Designing a minibinder against a DUF6265 protein from Nevskiaceae

A methionine, the second of an adjacent pair, lies midway along a strand of the target, a DUF6265 domain-containing protein from Nevskiaceae. It offers a partner both a backbone for hydrogen bonding and a flexible, nonpolar side chain. All structures and binding effects here come from computation, not measurement.

Target sequence: MHFEENTMRIPVLIAALAISTNAFAADTPRATDFKWMSGCWGYESGGSSYEEHWLAPSGNTILGIAHRDADGYTRDFDYLRIVTSGTGFDFVSQPKGDPELRYGMTTQKKGSSVTFESLSGLGFPTRITYEYTAPDSLKVRFEGRSEANQPMMNIFPMKRKSCSVN

Starting 88-residue minibinder: MSFSVSLEVRSDDGDVEVFDGESDDDDFDEEELLEEMLDVIRKAQAKSGGPVDASLEIRDGAGIFIFFLENFDLDEFRDLYRKFMRQR

The predicted pose of the binder on its target:
């Protein structure tokens, strides 16, 4: 004779956890974060020059050209851009006639500096840094390793110049 | 194409030796500048009696290139400089 008395099924209290999606308001990456780069910038030494010309930000991108001259002749140029990528930015360089090289942003101080890095960590450059000193100085620093595997950098301390010649 | 060099040699006791030079696109000047820089490094090593560090800056229209050397010998310095000059 089986007697079951007071077998109480304990009610499972499922607390409906209201999952608040209190996502921190992430800063939306905007190309206007790089307005400080807009303009024409030059470095000159011994009859040679290096220039970067950056357009105004537009859409999700700021476009630029790097241009190197020596002795009255163009030696090199690169198509450049900084473009939104996820929650940050990529720097893209395309030397004329070559494939694109892409660098992801690692550090930003809005209005004054930005650093981009290659994932490979090999060759030159693997790190690119722009540093703005208002109103007329823009320094770009390229870092990496030489073919002899020595730490190396190449620096252009550029000054603002007129984009118009007339 | 002209270029300039700036060598800074630093001993452990904080002494700093500097060499500055220029070349007007003459291969002979490249080797003369190298020998002058090696001479500065040798003198700094002899004076300190210990290890030295160096930084070599090479400046031309292609930029300001800076190489950092720690725990190096004179052959390593020579090879770095000559390799860079061949590739310019």
């Amino acid at each position: 004779m089986h007697f079951e008395e007071n077998t109480m099924r304990i009610p499972v209290l499922i607390a409906a956890l209201a999952i608040s999606t209190n996502a921190f308001a992430a800063d939306t990456p905007r190309a206007t974060d790089f307005k400080w780069m807009s303009g024409c910038w030059g470095y000159e030494s011994g009859g040679s020059s290096y220039e970067e010309h950056w357009l105004a930000p537009s859409g999700n991108t700021i476009l630029g050209i790097a241009h190197r001259d020596a002795d009255g002749y163009t030696r090199d140029f690169d198509y450049l851009r900084i473009v939104t990528s996820g929650t940050g930015f990529d720097f893209v360089s395309q030397p004329k006639g070559d494939p694109e090289l892409r660098y992801g942003m690692t550090t930003q101080k809005k209005g004054s500096s930005v650093t981009f890095e290659s994932l490979s960590g090999l060759g030159f450059p693997t790190r690119i840094t722009y540093e703005y000193t208002a109103p007329d100085s823009l320094k770009v620093r390229f870092e990496g390793r030489s073919e002899a595997n020595q730490p190396m950098m190449n620096i252009f301390p550029m000054k603002r110049k007129s984009c118009s010649v007339n | 194409m002209s270029f300039s060099v700036s060598l800074e040699v630093r001993s452990d006791d904080g002494d700093v030796e500097v060499f500055d030079g220029e070349s007007d696109d003459d291969d002979f000047d490249e080797e003369e500048l190298l020998e002058e820089m090696l001479d500065v490094i040798r003198k700094a090593q002899a004076k300190s009696g210990g290890p030295v560090d160096a930084s070599l800056e090479i400046r031309d229209g292609a930029g300001i290139f800076i190489f950092f050397l720690e725990n190096f010998d004179l052959d390593e310095f020579r090879d770095l400089y000559r390799k860079f000059m061949r590739q310019r």

That methionine is the target's Met153. The binder lays its fourth strand alongside it, with Ile64 and Ile66 pairing backbone to backbone with the target's Ile155 and Met153, while its second helix reaches the target's Glu147 and Gln150. Each variant makes substitutions in the binder and is compared with the baseline, the best design so far.

1. In silico, affinity declines when p.Ala62Val and p.Leu80Val are combined. The binder's loop residue Ala62 makes a backbone hydrogen bond to the target's Asn154, and helical Leu80 rests against the target's Gln150. The variant cannot be placed reliably, so neither valine can be singled out. The starting design remains the baseline.

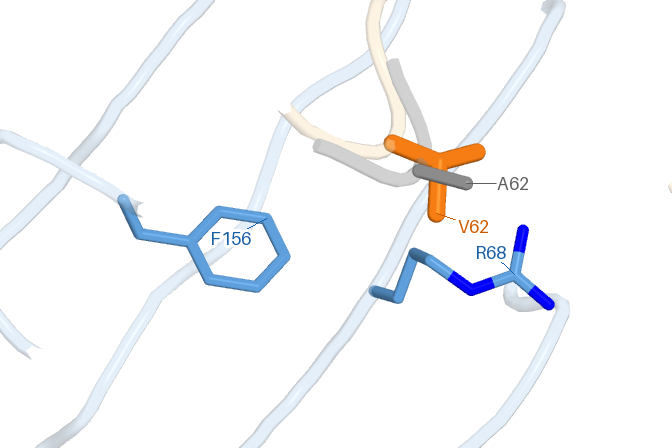
The p.Ala62Val site near target Arg68 and Phe156, with the old side chain gray, the new one orange and target residues blue. The close-ups each come from a single predicted structure, whose polar contacts are dashed; a bond that most other predictions lack is treated as absent in the text.

2. For p.Ala62Ile alone, the prediction is a decline. Ile62 leans on the target's Arg68, and both it and binder Ile64 lack the former backbone bonds to the target's Asn154. Binder Lys83 gains a salt bridge to the target's Glu147, evidently too little to compensate. A bulky, branched side chain may fit this loop poorly.

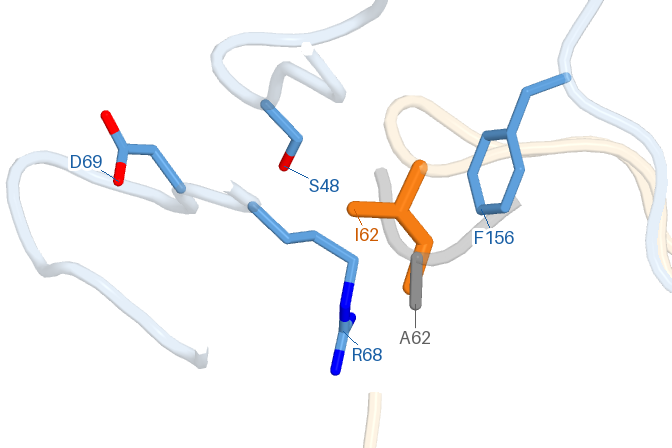
The p.Ala62Ile site with target Ser48, Arg68, Asp69 and Phe156.

3. The binder bearing p.Phe65Ile and p.Phe67Trp is predicted to engage the target far less tightly. The original phenylalanines, on one face of the fourth strand, cover the target's Asn154 and Met152, respectively. No dependable binding geometry emerges. Losing one ring or enlarging the other could spoil the fit.

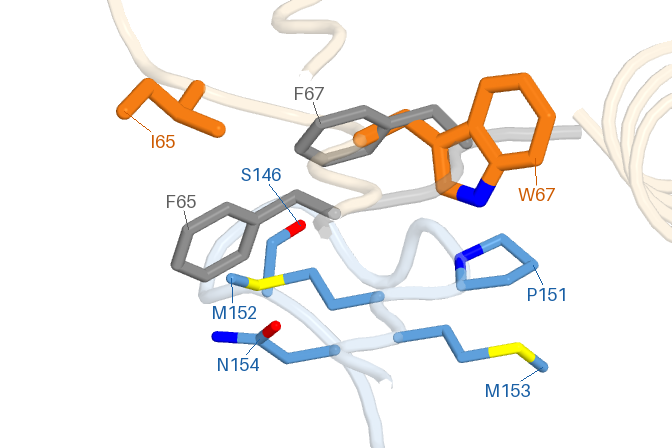
The p.Phe65Ile and p.Phe67Trp sites facing target Met152, Met153 and Asn154.

4. With p.Ala62Pro and p.Gly63Pro, computed affinity falls sharply. Binder Gly63 begins the fourth strand, grazing the target's Tyr43 and Asn154 through Phe156, just after Ala62 and its bond to Asn154. The variant's placement is uncertain. Consecutive prolines restrict the backbone severely and may prevent this approach into the strand.

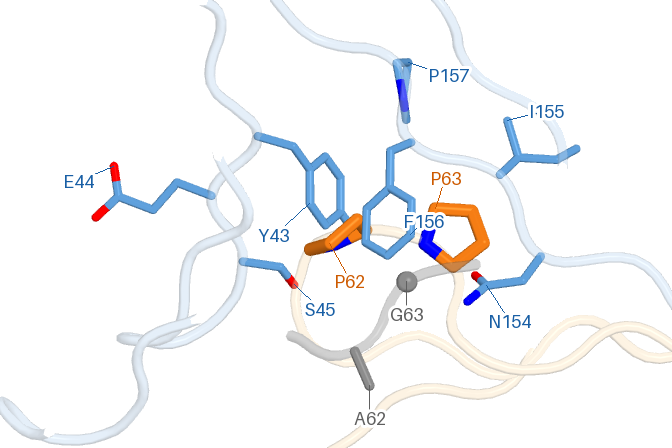
The p.Ala62Pro and p.Gly63Pro variant laid onto the earlier pose, near target Tyr43, Asn154 and Phe156.

5. The forecast for p.Arg59Asn with p.Ile64Thr is a steep decline. Binder Arg59, in the third strand, only brushes the target's Tyr43 and Ser45, whereas Ile64 pairs with the target's Ile155, bonds to Asn154 and lies against Pro157. No convincing complex forms in the model. A smaller, polar threonine may weaken that nonpolar contact, though the asparagine could also contribute.

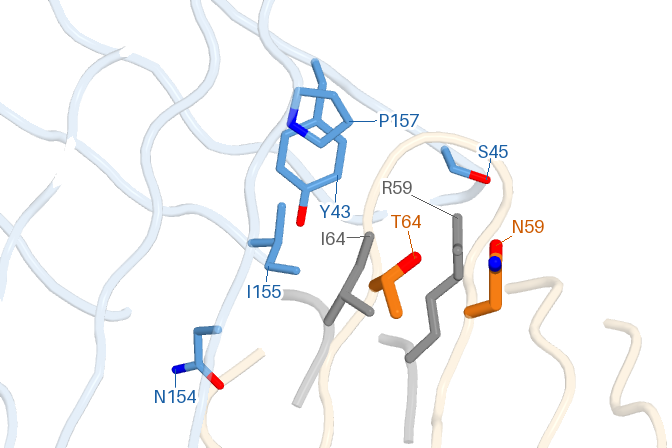
The p.Arg59Asn and p.Ile64Thr sites with target Tyr43, Ser45, Ile155 and Pro157.

6. The binder carrying p.Leu69Phe and p.Glu70Arg is expected to bind more tightly. Neither original residue, at the end of the fourth strand and in the next loop, holds a steady target contact. Now Phe69 skims the target's Gln150, Arg70 makes a backbone hydrogen bond to it, and binder Glu76 bonds to it too. Binder Lys83 forms a salt bridge with the target's Glu147. These gains apparently outweigh the lost links from binder Ala62, Leu80 and Gln87 to target Asn154, Gln150 and Glu147, respectively. Both substitutions enter the baseline.

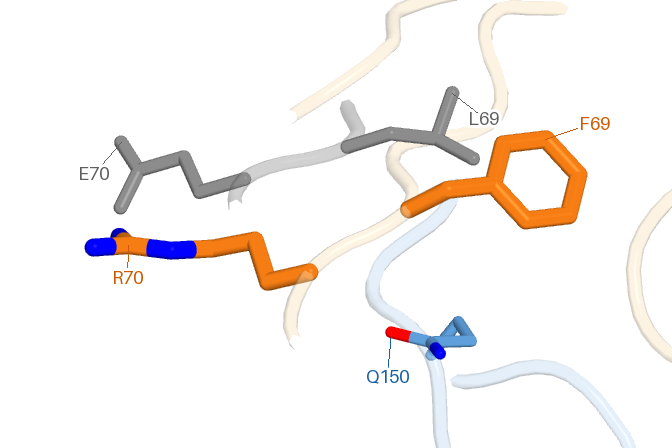
The p.Leu69Phe and p.Glu70Arg sites beside target Gln150.

7. In silico, the p.Gly61Ile variant's affinity drops far below the baseline's. The binder's loop residue Gly61 sits lightly against the target's Tyr43, Ser45, Ser48 through Tyr50, and Phe156. With isoleucine, the model finds no trustworthy arrangement. Glycine probably provides clearance or a backbone shape that a branched residue cannot.

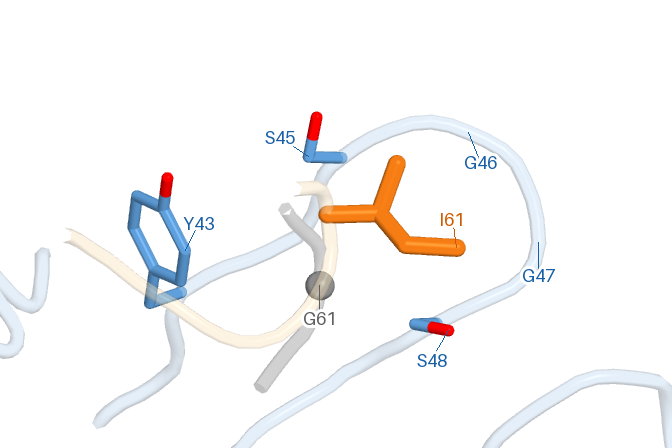
The p.Gly61Ile site near target Tyr43, Ser45 and Ser48.

8. The prediction for p.Ile66Phe with p.Phe68Gln is a large decline. Both binder strand positions keep their backbone pairing, with the target's Met153 and Pro151, respectively. Phe66 extends its contact from Met153 to Ile155, while Gln68 touches Pro151 but loses the old ring's contact with Met153. Strand pairing alone seems insufficient, and either crowding or added polarity could be responsible.

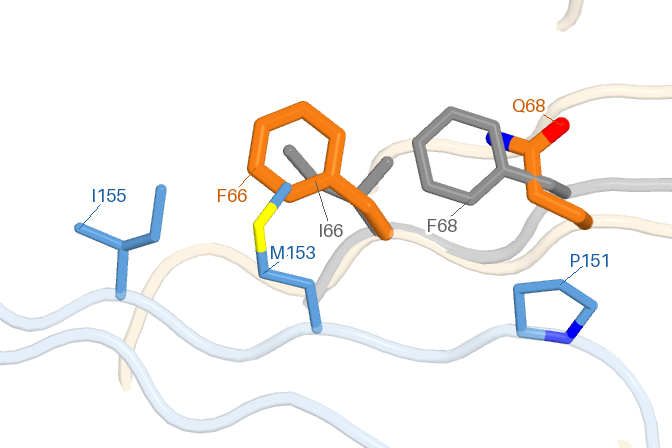
The p.Ile66Phe and p.Phe68Gln sites against target Pro151, Met153 and Ile155.

9. The binder bearing p.Phe65Glu and p.Glu76Val is modelled as binding much less tightly. A charge replaces the ring lying over the target's Asn154, and valine removes the helix carboxylate that bonds to the target's Gln150. Either could be costly, and without a credible pose their effects cannot be separated.

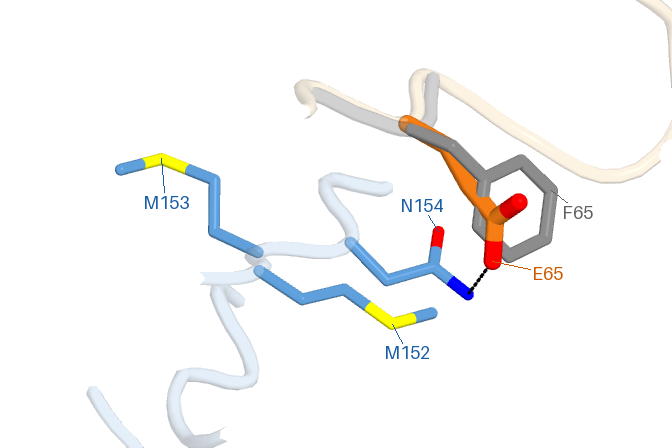
The p.Phe65Glu site near target Met152, Met153 and Asn154.

10. Combining p.Gly61His and p.Phe68Trp lowers computed affinity. His61 settles against the target's Ser48. Trp68 retains the pairing with the target's Pro151 and spreads over Met152 as well as Pro151 and Met153. However, binder Glu76 loses its bond to the target's Gln150. The larger side chains may gain surface at the expense of fit nearby.

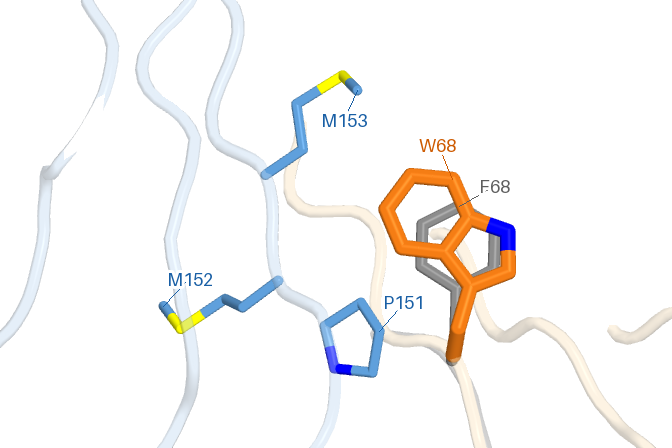
The p.Phe68Trp site with target Pro151, Met152 and Met153.

11. For p.Ala62Pro alone, the forecast is a large improvement. In the baseline, Ala62 touches the target's Arg68, whereas Pro62 nestles against the target's Tyr43 and Pro157. Binder Asp60 trades its bond to the target's Tyr43 for one to Ser45, binder Gly61 also bonds to Ser45, and binder Phe65 reaches the target's Phe156. Contacts of binder Ile64 and Phe68 with target Pro157 and Met153, respectively, lapse. Proline plausibly stiffens the loop while setting its ring against other rings. This casts suspicion on Pro63 in variant 4, although that baseline differed. Pro62 is carried forward.

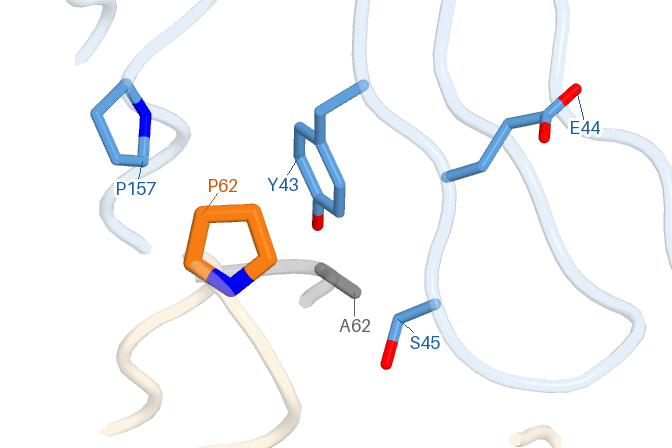
The p.Ala62Pro site with the old binder laid onto the new pose, near target Tyr43, Ser45 and Pro157.

12. The binder with p.Arg70Lys is predicted to hold the target far more weakly. Lys70 keeps the positive charge but loses the backbone bond to the target's Gln150. Binder Phe68 and Phe69 gain contact with target Met153 and Gln150, respectively, but Pro62 leaves the target's Pro157 and binder Gln87 loses a backbone bond to the target's Arg68. Charge alone does not seem to be what this position supplies.

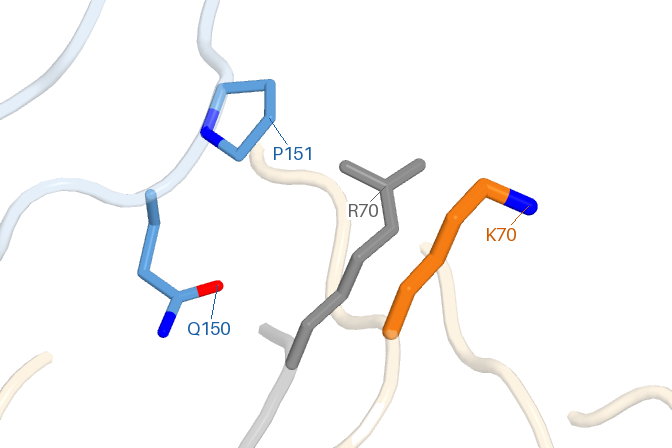
The p.Arg70Lys site beside target Gln150 and Pro151.

13. In silico, affinity falls steeply with p.Pro62Glu and p.Lys83Asn. Glu62 gives up the target's Tyr43 and Pro157 for a salt bridge to its Arg68, while Asn83 loses the bridge to its Glu147. The binder shifts, regaining the contacts of Ile64 and Phe68 that lapsed in variant 11 but losing those gained with target Ser45 and Phe156. The new charge pair apparently cannot offset these losses.

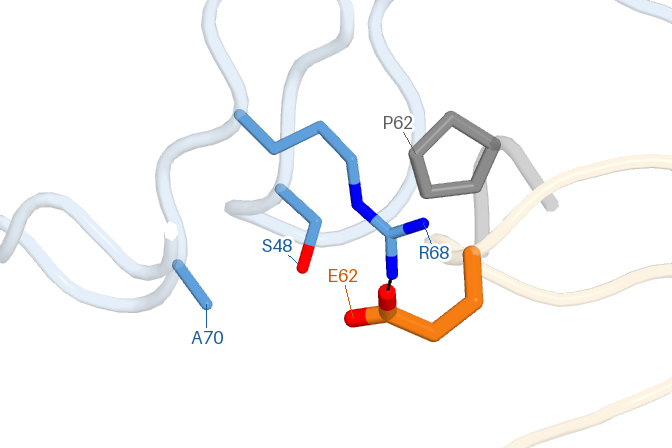
The p.Pro62Glu site with the old binder laid onto the new pose, near target Ser48, Arg68 and Ala70.

14. The prediction for p.Phe72Glu with p.Lys83Arg is a marked decline, with no reliable placement of the binder. Arginine could in principle preserve Lys83's salt bridge to the target's Glu147. The binder's loop residue Phe72 has only glancing contact with the target's Gln150, so the contacts explain little. Its ring may support the binder's own fold.

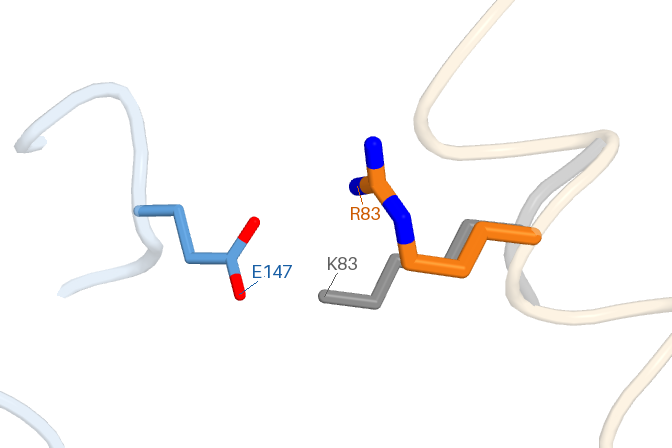
The p.Lys83Arg site near target Glu147, with the variant laid onto the earlier pose.

15. The binder bearing p.Phe67Tyr and p.Phe68Tyr is expected to engage the target more tightly. Tyr67 still covers the target's Met152, and Tyr68 still pairs with and rests against its Pro151. Binder Asp60 loses its bond to the target's Ser45. The contacts do not account for the gain, though hydroxyl groups may suit partly exposed rings. Both tyrosines join the baseline.

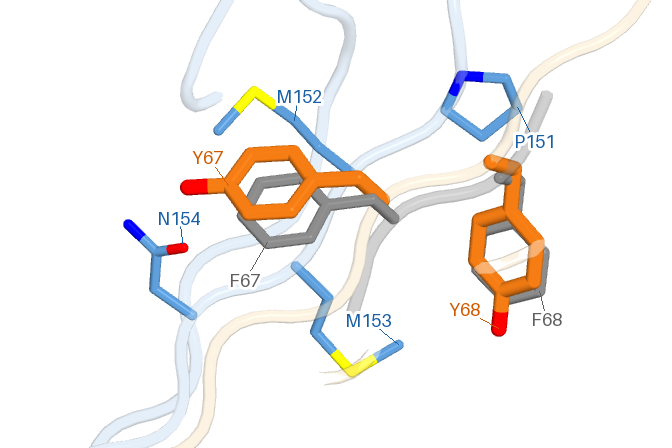
The p.Phe67Tyr and p.Phe68Tyr sites along target Pro151 through Asn154.

16. With p.Arg70Thr and p.Gln87Glu, computed affinity is about on par with the baseline, which stays unchanged. Thr70 keeps the backbone bond to the target's Gln150 and adds side-chain bonding to it. Glu87, in the binder's helix, keeps the backbone bond to the target's Arg68, while binder Lys83 loses its bridge to the target's Glu147. Together with variant 12, this suggests that reaching Gln150 matters more than charge at position 70.

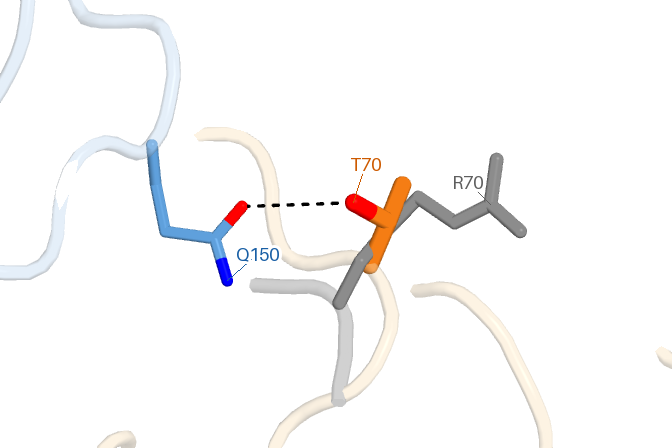
The p.Arg70Thr site beside target Gln150.

17. The forecast for p.Phe65Ser is a large decline. Ser65 hydrogen bonds to the target's Asn154 but gives up the ring's packing against Asn154 and Phe156. Binder Met1 gains a contact with the target's Gly46. This lone substitution suggests that a small polar group cannot replace the aromatic surface, in keeping with variants 3 and 9.

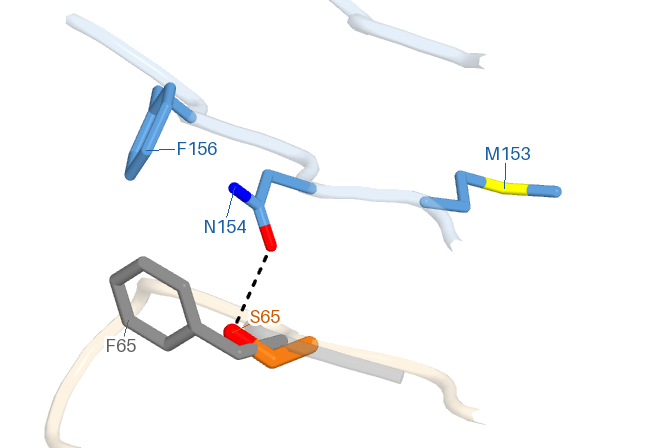
The p.Phe65Ser site with target Met153, Asn154 and Phe156.

The best design is variant 15, which carries p.Ala62Pro, p.Phe67Tyr, p.Phe68Tyr, p.Leu69Phe and p.Glu70Arg. Its interface is modelled with confidence, and its predicted binding is far better than the starting design's.

Final sequence: MSFSVSLEVRSDDGDVEVFDGESDDDDFDEEELLEEMLDVIRKAQAKSGGPVDASLEIRDGPGIFIYYFRNFDLDEFRDLYRKFMRQR

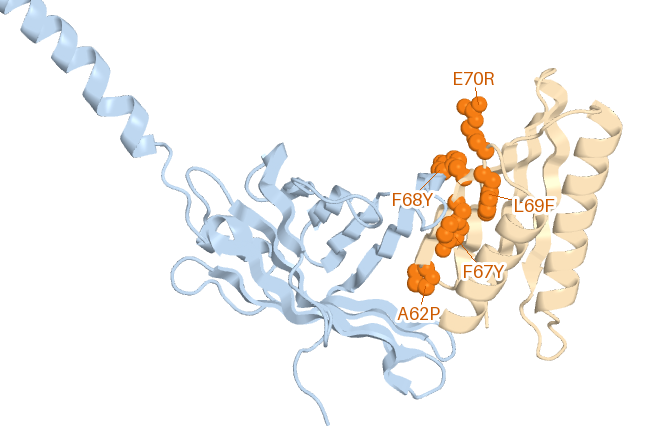
The final complex, with the target pale blue, the binder pale orange and side chains that differ from the start as orange spheres.

The predictions favor a binder strand paired with the target's Ile155, Met153 and Pro151 through binder positions 64, 66 and 68. The best design keeps isoleucine at 64 and 66, phenylalanine at 65 over the target's Asn154 and Phe156, and tyrosines at 67 and 68 against its Met152 and Pro151. Before the strand, the models prefer proline at 62, against the target's Tyr43 and Pro157, flanked by glycines. After it, they favor a residue at 70 that bonds to the target's Gln150, such as arginine or possibly threonine. The binder's helix adds support through Glu76 to the target's Gln150, Gln87 to its Arg68 and Lys83 to its Glu147, though that salt bridge may be dispensable.

The predictions argue against bulk at binder position 61, branched residues at 62, consecutive prolines at 62 and 63, lysine at 70 and removal of the ring at 65. Polar replacements at 64 and 72, and glutamine at 68, are also suspect, though each was tried only alongside another substitution.